Scientist: How does a small protein grip a surface of open strand edges, whose backbone groups would otherwise hydrogen-bond to water, and side chains that mix greasy and polar character? The target is complement C1q-like protein 4 from oysters (Ostreidae), and the binder has 83 residues.

Target sequence: MSQDFPKSGASHTLVFDTVVTNVGNGYHSTTGIFLAPETGVYVFSWSMRLFNGEYHRAELIHNYQVMGVAYLYAPTGDHTVSETIVIQVNQGDDVYLRTQVGDNNGDIESGSGGRSIFSGWKLN

Starting binder: SFYFFRMKSGPVDEAVAEKYIDALEAKKDDPAGQRALIAGMSDADLRSTFAYQLNDLADHGVNDADAKKIVSLLKAEVLARYQ

Modelled complex:
């Protein structure tokens, strides 16, 4: 490709398109945004599987704040990084994962050798 | 309250998002006009505009009440389409 996508003030939102569970319908796979159906303390966990020369910095955003960061560089072969955070979230708040401009290269892998995931649940 | 998803990366069309944000800002005193503009967005345009504005607020302007109001309107449309 002879031109890069401009990323001035924008990042790649990570969209998870294979739903295993979505109780409360908070995750909107069209946008990649979780809209919290209830106020509470939530656990969010994600992982990235990267391959030969790929690198990414993934950030979890809540209330316009970076709440967690995972960075991985996979020089050769398969590598995986996982991050888990616990945060207070109010009903209607948005939570999502994004890549940062300038700290990403290549695909994020999900297949038979390992999956890239995003999950979350509310603590009682 | 559980999720388990397979990740995909999808680009945001920044030029489209900026155009819509500018138009929504120009209509700040016309809430019905703002809602009509948002309702007319394609799914791709809505996704780009919503993601762009969330990221812009995360990067630059947590104290921008007008931008937060635009986010609220975009969220309402997302909820209306994708219940």
């Amino acid at each position: 490709m002879s031109q890069d996508f401009p990323k001035s003030g924008a990042s790649h939102t990570l969209v998870f398109d294979t739903v295993v569970t979505n109780v409360g319908n908070g995750y909107h796979s069209t946008t990649g945004i979780f809209l919290a159906p209830e106020t509470g303390v939530y656990v969010f966990s994600w992982s990235m599987r990267l391959f030969n020369g790929e690198y990414h910095r993934a950030e979890l955003i809540h209330n316009y704040q970076v709440m967690g960061v995972a960075y991985l560089y996979a020089p050769t072969g398969d590598h995986t990084v996982s991050e888990t955070i616990v945060i207070q979230v109010n009903q209607g708040d948005d939570v999502y994962l994004r890549t940062q401009v300038g700290d990403n290269n290549g695909d994020i892998e999900s297949g038979s050798g390992g999956r890239s995931i995003f999950s979350g649940w509310k603590l009682n | 309250s559980f999720y388990f998803f397979r990740m995909k990366s999808g680009p945001v069309d920044e030029a489209v998002a900026e155009k819509y944000i500018d138009a929504l800002e120009a209509k700040k005193d016309d809430p019905a006009g703002q809602r009509a503009l948002i309702a007319g967005m394609s799914d791709a345009d809505l996704r780009s505009t919503f993601a762009y504005q969330l990221n812009d607020l995360a990067d630059h302007g947590v104290n921008d009440a007008d931008a937060k109001k635009i986010v609220s309107l975009l969220k309402a449309e997302v909820l209306a389409r994708y219940q």

Colleague: The starting binder lays its N-terminal strands along the target's strands and rests its third and fourth helices on a patch that includes target I33, L35, Y64 and Y96. All structures and outcomes here are computed, with no experiment behind them. Each variant is compared with its parent, the best design up to that point.

Scientist: I'm deciding whether to order G10V. Does it bind better or worse than the starting design?

Colleague: Far better, by prediction. In the binder's second strand, glycine only grazes target H12 and T13. Valine pairs its backbone with target T13 and packs against V15, while binder P11 and V12 engage target H12 and S11. A beta-branched residue probably steadies the strand and extends the pairing. This becomes the parent.

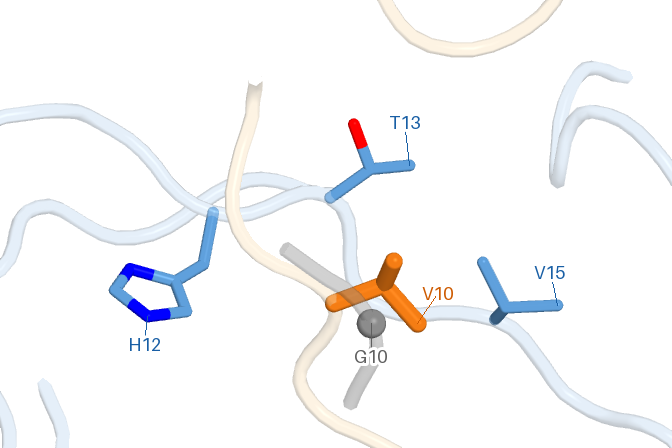
G10V beside target H12, T13 and V15, with the old residue gray, the new one orange and the target's residues blue. In every panel, a dashed line is a polar contact in that particular model; the text counts only contacts that most of the models share.

Scientist: How does the combination of F4N, F5K and S9I fare?

Colleague: It is predicted to fare worse. Positions 4 and 5 keep their backbone pairing, but N4 puts a small amide where a ring met target F16, V19 and Y27, and K5 loses target R115 and I117. I9 adds packing around target L14 and I108. Losing the F4 ring is a plausible cause, though no mutation is isolated. The parent stays.

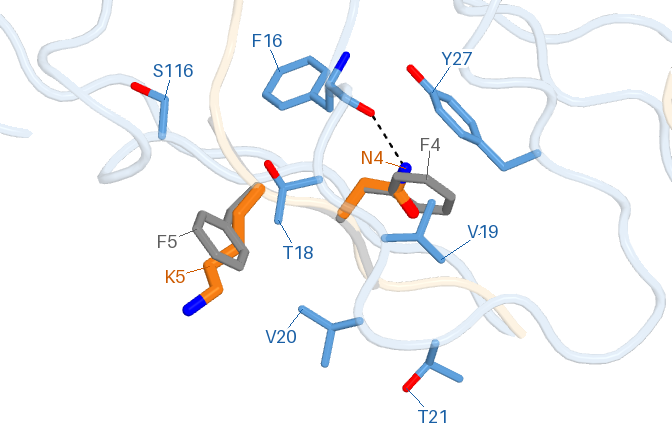
F4N and F5K near target F16, T18, V19, V20 and Y27.

Scientist: Up, down or flat after D56Y?

Colleague: Up, in the model. The aspartate in the third helix has no stable partner on the target, whereas tyrosine lies against target Q3 and F5. Its ring seems to offer the target's N-terminal stretch a surface to rest on. D56Y is carried forward with G10V.

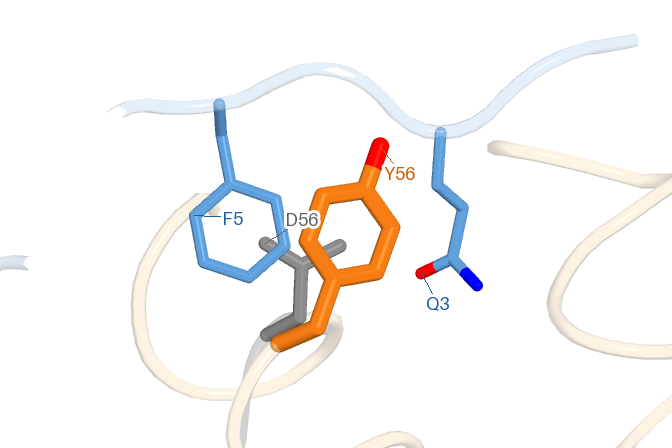
D56Y with target Q3 and F5.

Scientist: Would L57I bind better or worse than that parent?

Colleague: Neither; predicted binding is about the same. Both isomers reach target Y64 from the third helix, so this contact appears indifferent to where the side chain branches. Leucine stays.

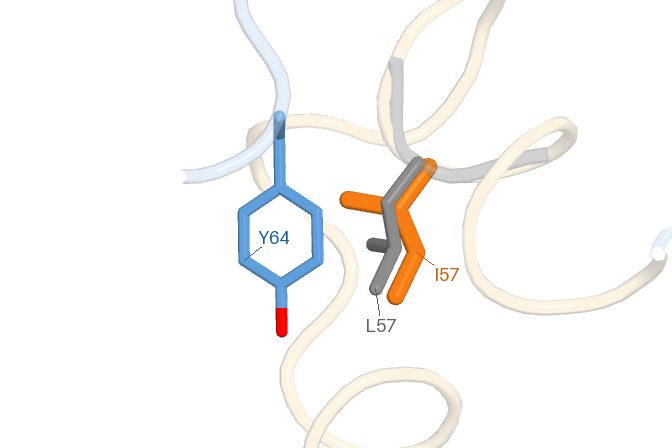
L57I next to target Y64.

Scientist: How does E18V fare?

Colleague: About equally, as computed. The first helix loses its salt bridge to target K7, and valine finds no lasting contact in its place. That ion pair probably contributes little, as is common when water competes for the charges. The parent is unchanged.

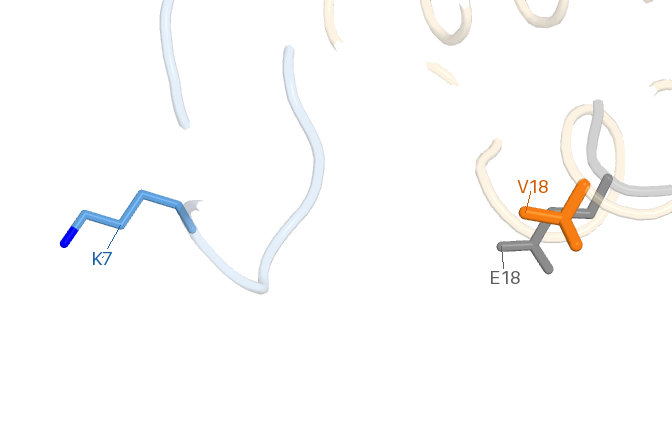
E18V and target K7.

Scientist: Which way does binding go with E25S?

Colleague: The prediction is flat. Glutamate, also in the first helix, touches target S2, and the shorter serine lets go. A contact so near the end of the target's chain may be too mobile to matter. E25 remains.

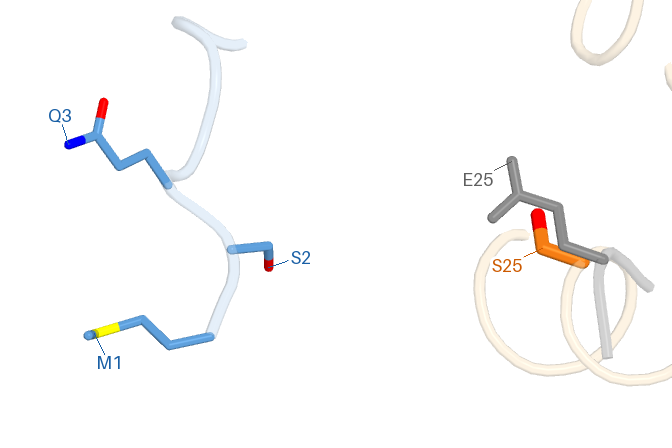
E25S near target M1, S2 and Q3.

Scientist: If I order Y82E, should I expect better or worse binding?

Colleague: Expect about the same. At the end of the fourth helix, tyrosine leans on target H28 and T30, while glutamate keeps only H28. The ring appears dispensable, but the mutation is not adopted.

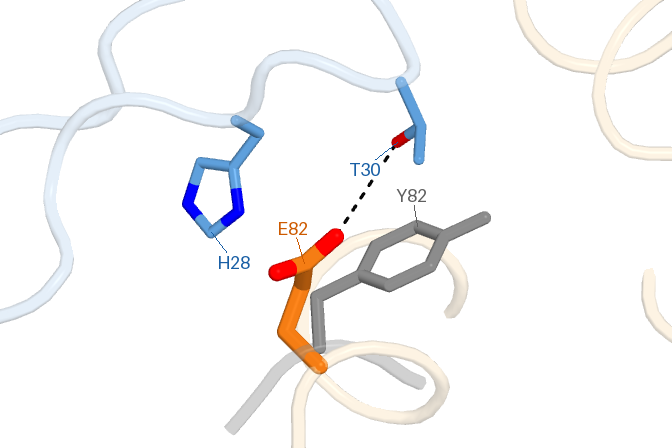
Y82E with target H28 and T30.

Scientist: And how does Y82H compare?

Colleague: It too is modelled as level with the parent. Histidine gives up target H28 but stays against T30 and hydrogen-bonds to it. The position seems to accept quite different side chains, and tyrosine is retained.

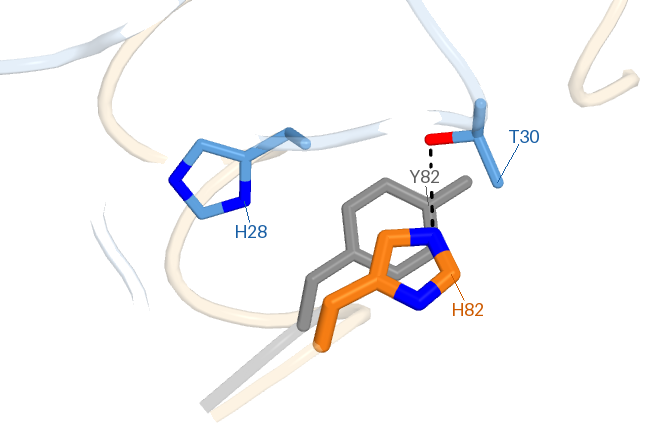
Y82H with target H28 and T30.

Scientist: E14D: up, down or flat?

Colleague: Flat, by prediction. Shortening this first-helix acid breaks its salt bridge with target K7 and leaves it against target S8. As with E18V, pairing with that lysine looks optional. The parent keeps E14.

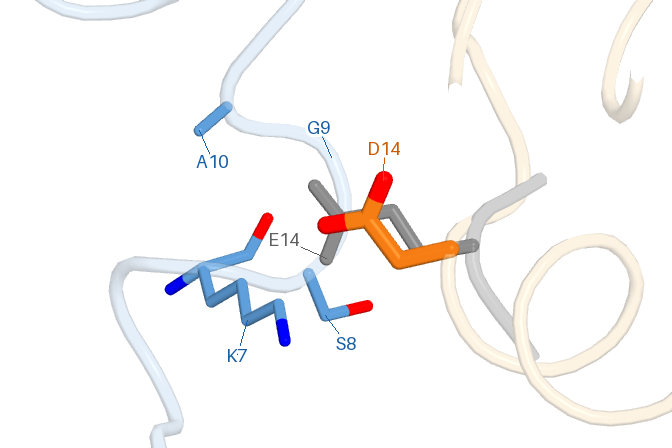
E14D beside target K7, S8, G9 and A10.

Scientist: Is a variant with F2T, Y3K and Q53H a better or worse binder?

Colleague: Worse; predicted binding drops. Binder F2 nestles among target Y27, F34, F44 and F118 and pairs its backbone with G120, all of which threonine loses. K3 loses the backbone bonds to target V20 and T21, and binder S1 comes away too. Position 53 has no consistent contact either way. The first strand's tip probably needs its aromatic anchoring, although the mutations cannot be separated. None is kept.

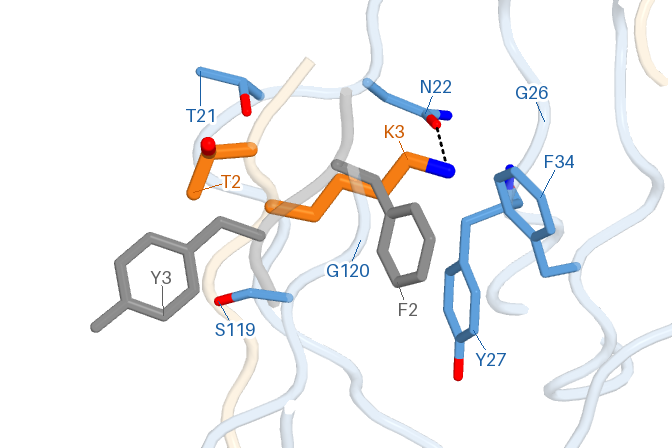
F2T and Y3K near target T21, Y27, F34, S119 and G120.

Scientist: Could you describe how L54Y fares?

Colleague: Far worse, in the prediction. From the third helix, leucine fits among target I33, Y64, D94 and Y96. Tyrosine adds hydrogen bonds to target D94 and the backbone of N63 and Y64, but leaves I33, and binder F50 loses target T31. I infer that the larger ring disturbs the helix's seating by more than those bonds repay. Leucine stays.

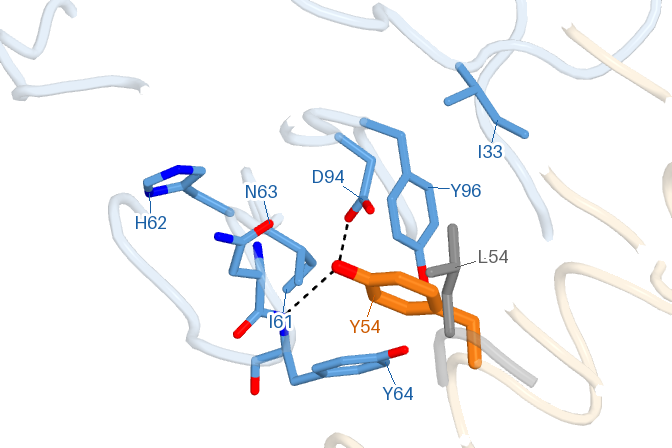
L54Y among target I33, N63, Y64, D94 and Y96.

Scientist: Does binding rise, fall or hold after M7R?

Colleague: It is predicted to fall sharply. Methionine in the second strand lies against target L14, F16 and S116. Arginine abandons them and only skims the target loop from D107 to S110, while binder F4 and V12 also lose some packing. A long, charged side chain probably cannot settle into this largely nonpolar spot. The variant is set aside.

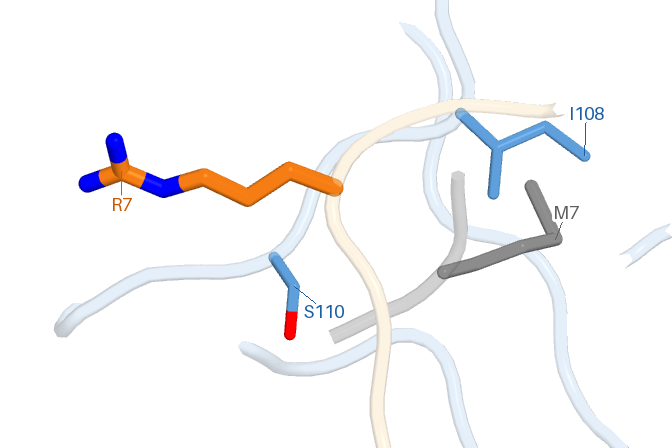
M7R near target I108 and S110, with the old binder overlaid on the new pose.

Scientist: Would ordering V78F get me better or worse binding?

Colleague: Far worse, as modelled. Valine in the fourth helix touches target H28, and phenylalanine also reaches T31 and L35. The third helix gains contacts as well, but binder P11 and V12 lose their hold on target H12 and S11. The added bulk may shift the binder at the expense of strand pairing. The parent stands.

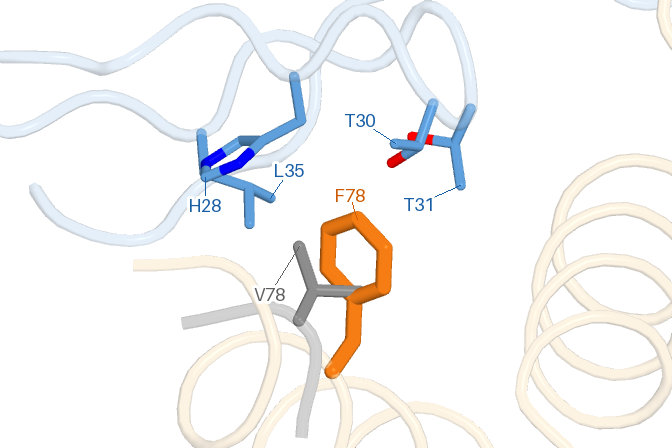
V78F with target H28, T30, T31 and L35.

Scientist: How do F5E, M7G and V78S fare together?

Colleague: They are predicted to fare better. E5 keeps the backbone pairing with target D17 and T18 and adds a salt bridge to R115. G7 gives up methionine's packing, and S78 hydrogen-bonds to target H28. No single mutation can take the credit, but methionine is evidently dispensable here, which suggests that M7R suffers from arginine itself. All three enter the parent.

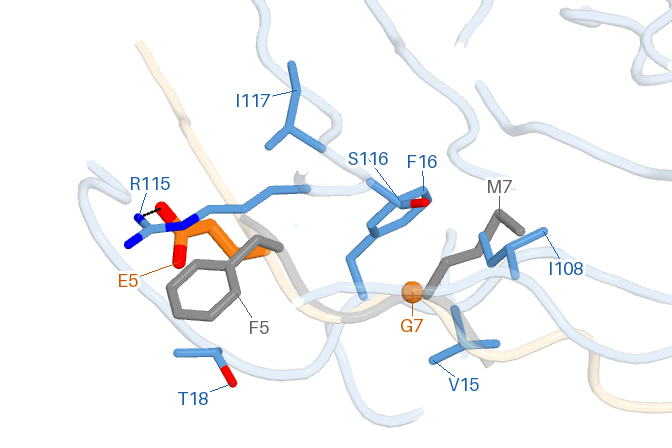
F5E and M7G near target F16, T18, I108, R115 and I117.

Scientist: Up, down or flat with A58V?

Colleague: Computed binding is flat. Alanine in the third helix touches target Y64, and valine extends to I61 and R98. Binder K8 gains a salt bridge to target D17, while binder N55 loses a backbone hydrogen bond with target Y96. These changes may cancel, and alanine stays.

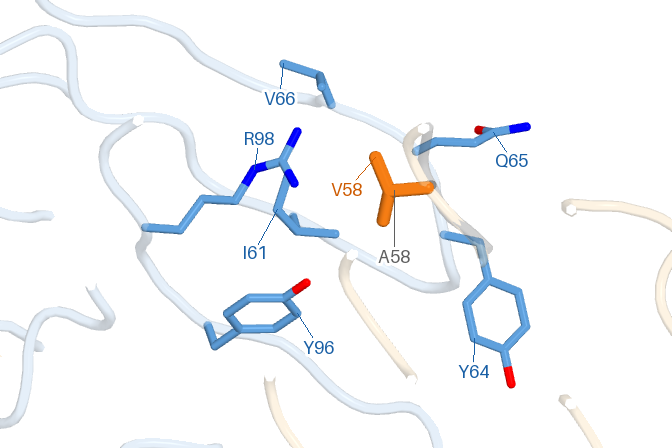
A58V beside target I61, Y64, Y96 and R98.

Scientist: Suppose I order the variant combining E5R, S9G and L79D. How would it bind compared with the parent?

Colleague: About the same, according to the prediction. R5 keeps the backbone pairing but loses target R115 and I117. Binder G9 loses a hydrogen bond with target D107, and D79 only brushes target H28 and L35, where leucine sat snugly. Binder Y3 and R6 gain contacts, yet that does not clearly explain why the losses cost so little. The parent is unchanged.

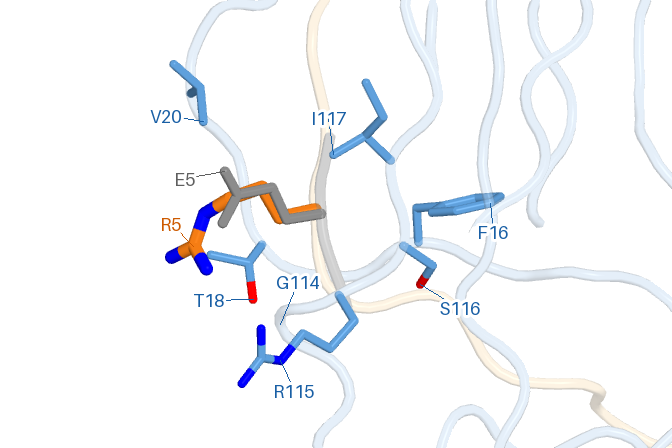
E5R near target T18, V20, R115 and I117.

Scientist: Briefly, how does P11E fare?

Colleague: About equally, in the model. Either residue rests on target H12 at the end of the second strand, and binder V12 regains packing with target S11. Proline's rigidity seems unnecessary here, though it remains in the parent.

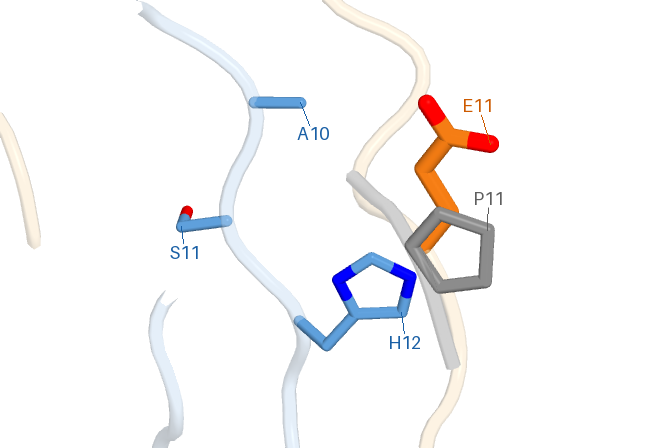
P11E with target A10, S11 and H12.

Scientist: And binding after D22N?

Colleague: Predicted to be flat. Neither residue engages the target from this first-helix position. A salt bridge appears between binder K8 and target D17, with no evident link to the mutation, which is not kept.

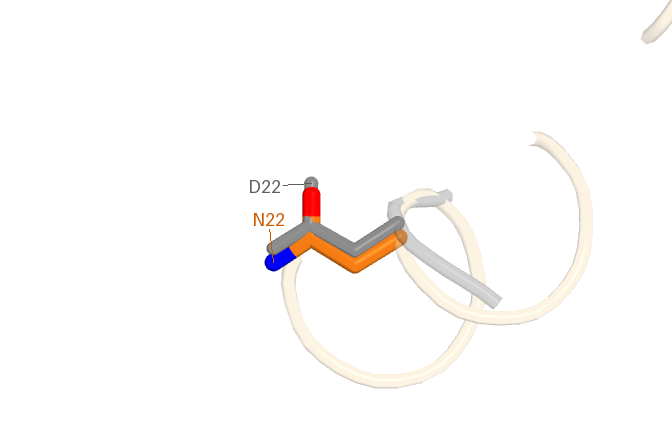
D22N, with no target residue close enough to be drawn.

Scientist: Which design is best overall?

Colleague: The one carrying F5E, M7G, G10V, D56Y and V78S. It is predicted to bind far better than the start, with a confidently modelled interface.

Its sequence: SFYFERGKSVPVDEAVAEKYIDALEAKKDDPAGQRALIAGMSDADLRSTFAYQLNYLADHGVNDADAKKIVSLLKAESLARYQ

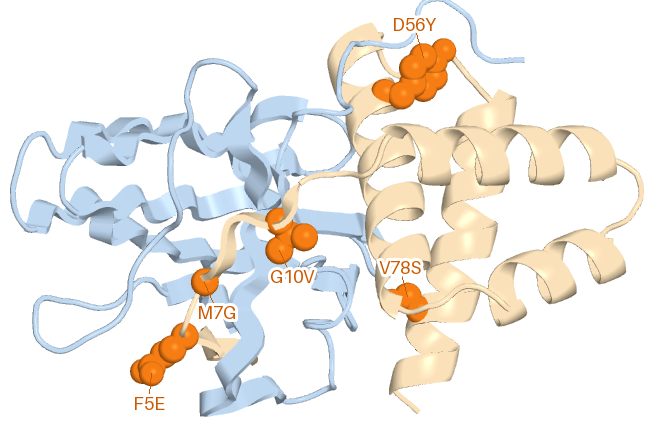
The final complex, with the target pale blue, the binder pale orange and the side chains that differ from the start as orange spheres.

Scientist: So what does this target want from a binder?

Colleague: The predictions favor extended backbone pairing along binder positions 1 to 12, with a strand-forming residue such as valine at 10. They favor keeping the aromatics F2, Y3 and F4, though that evidence comes from combined mutations. Glutamate at 5 can pair with target R115, but the bridge appears optional. Position 7 accepts methionine or, in combination, glycine.

On the helices, they favor leucine at 54 against target I33 and Y96, and a small residue at 78 beside target H28. Tyrosine at 56 helps when introduced, although its contacts do not persist in the final model. Binder D59 and K75 form salt bridges with target R98 and D94, but no variant tests them. The sampled first-helix positions, along with 11, 57, 58 and 82, look tolerant.

The predictions argue against arginine at 7 and large rings at 54 or 78, where extra local contacts come with losses elsewhere in the interface.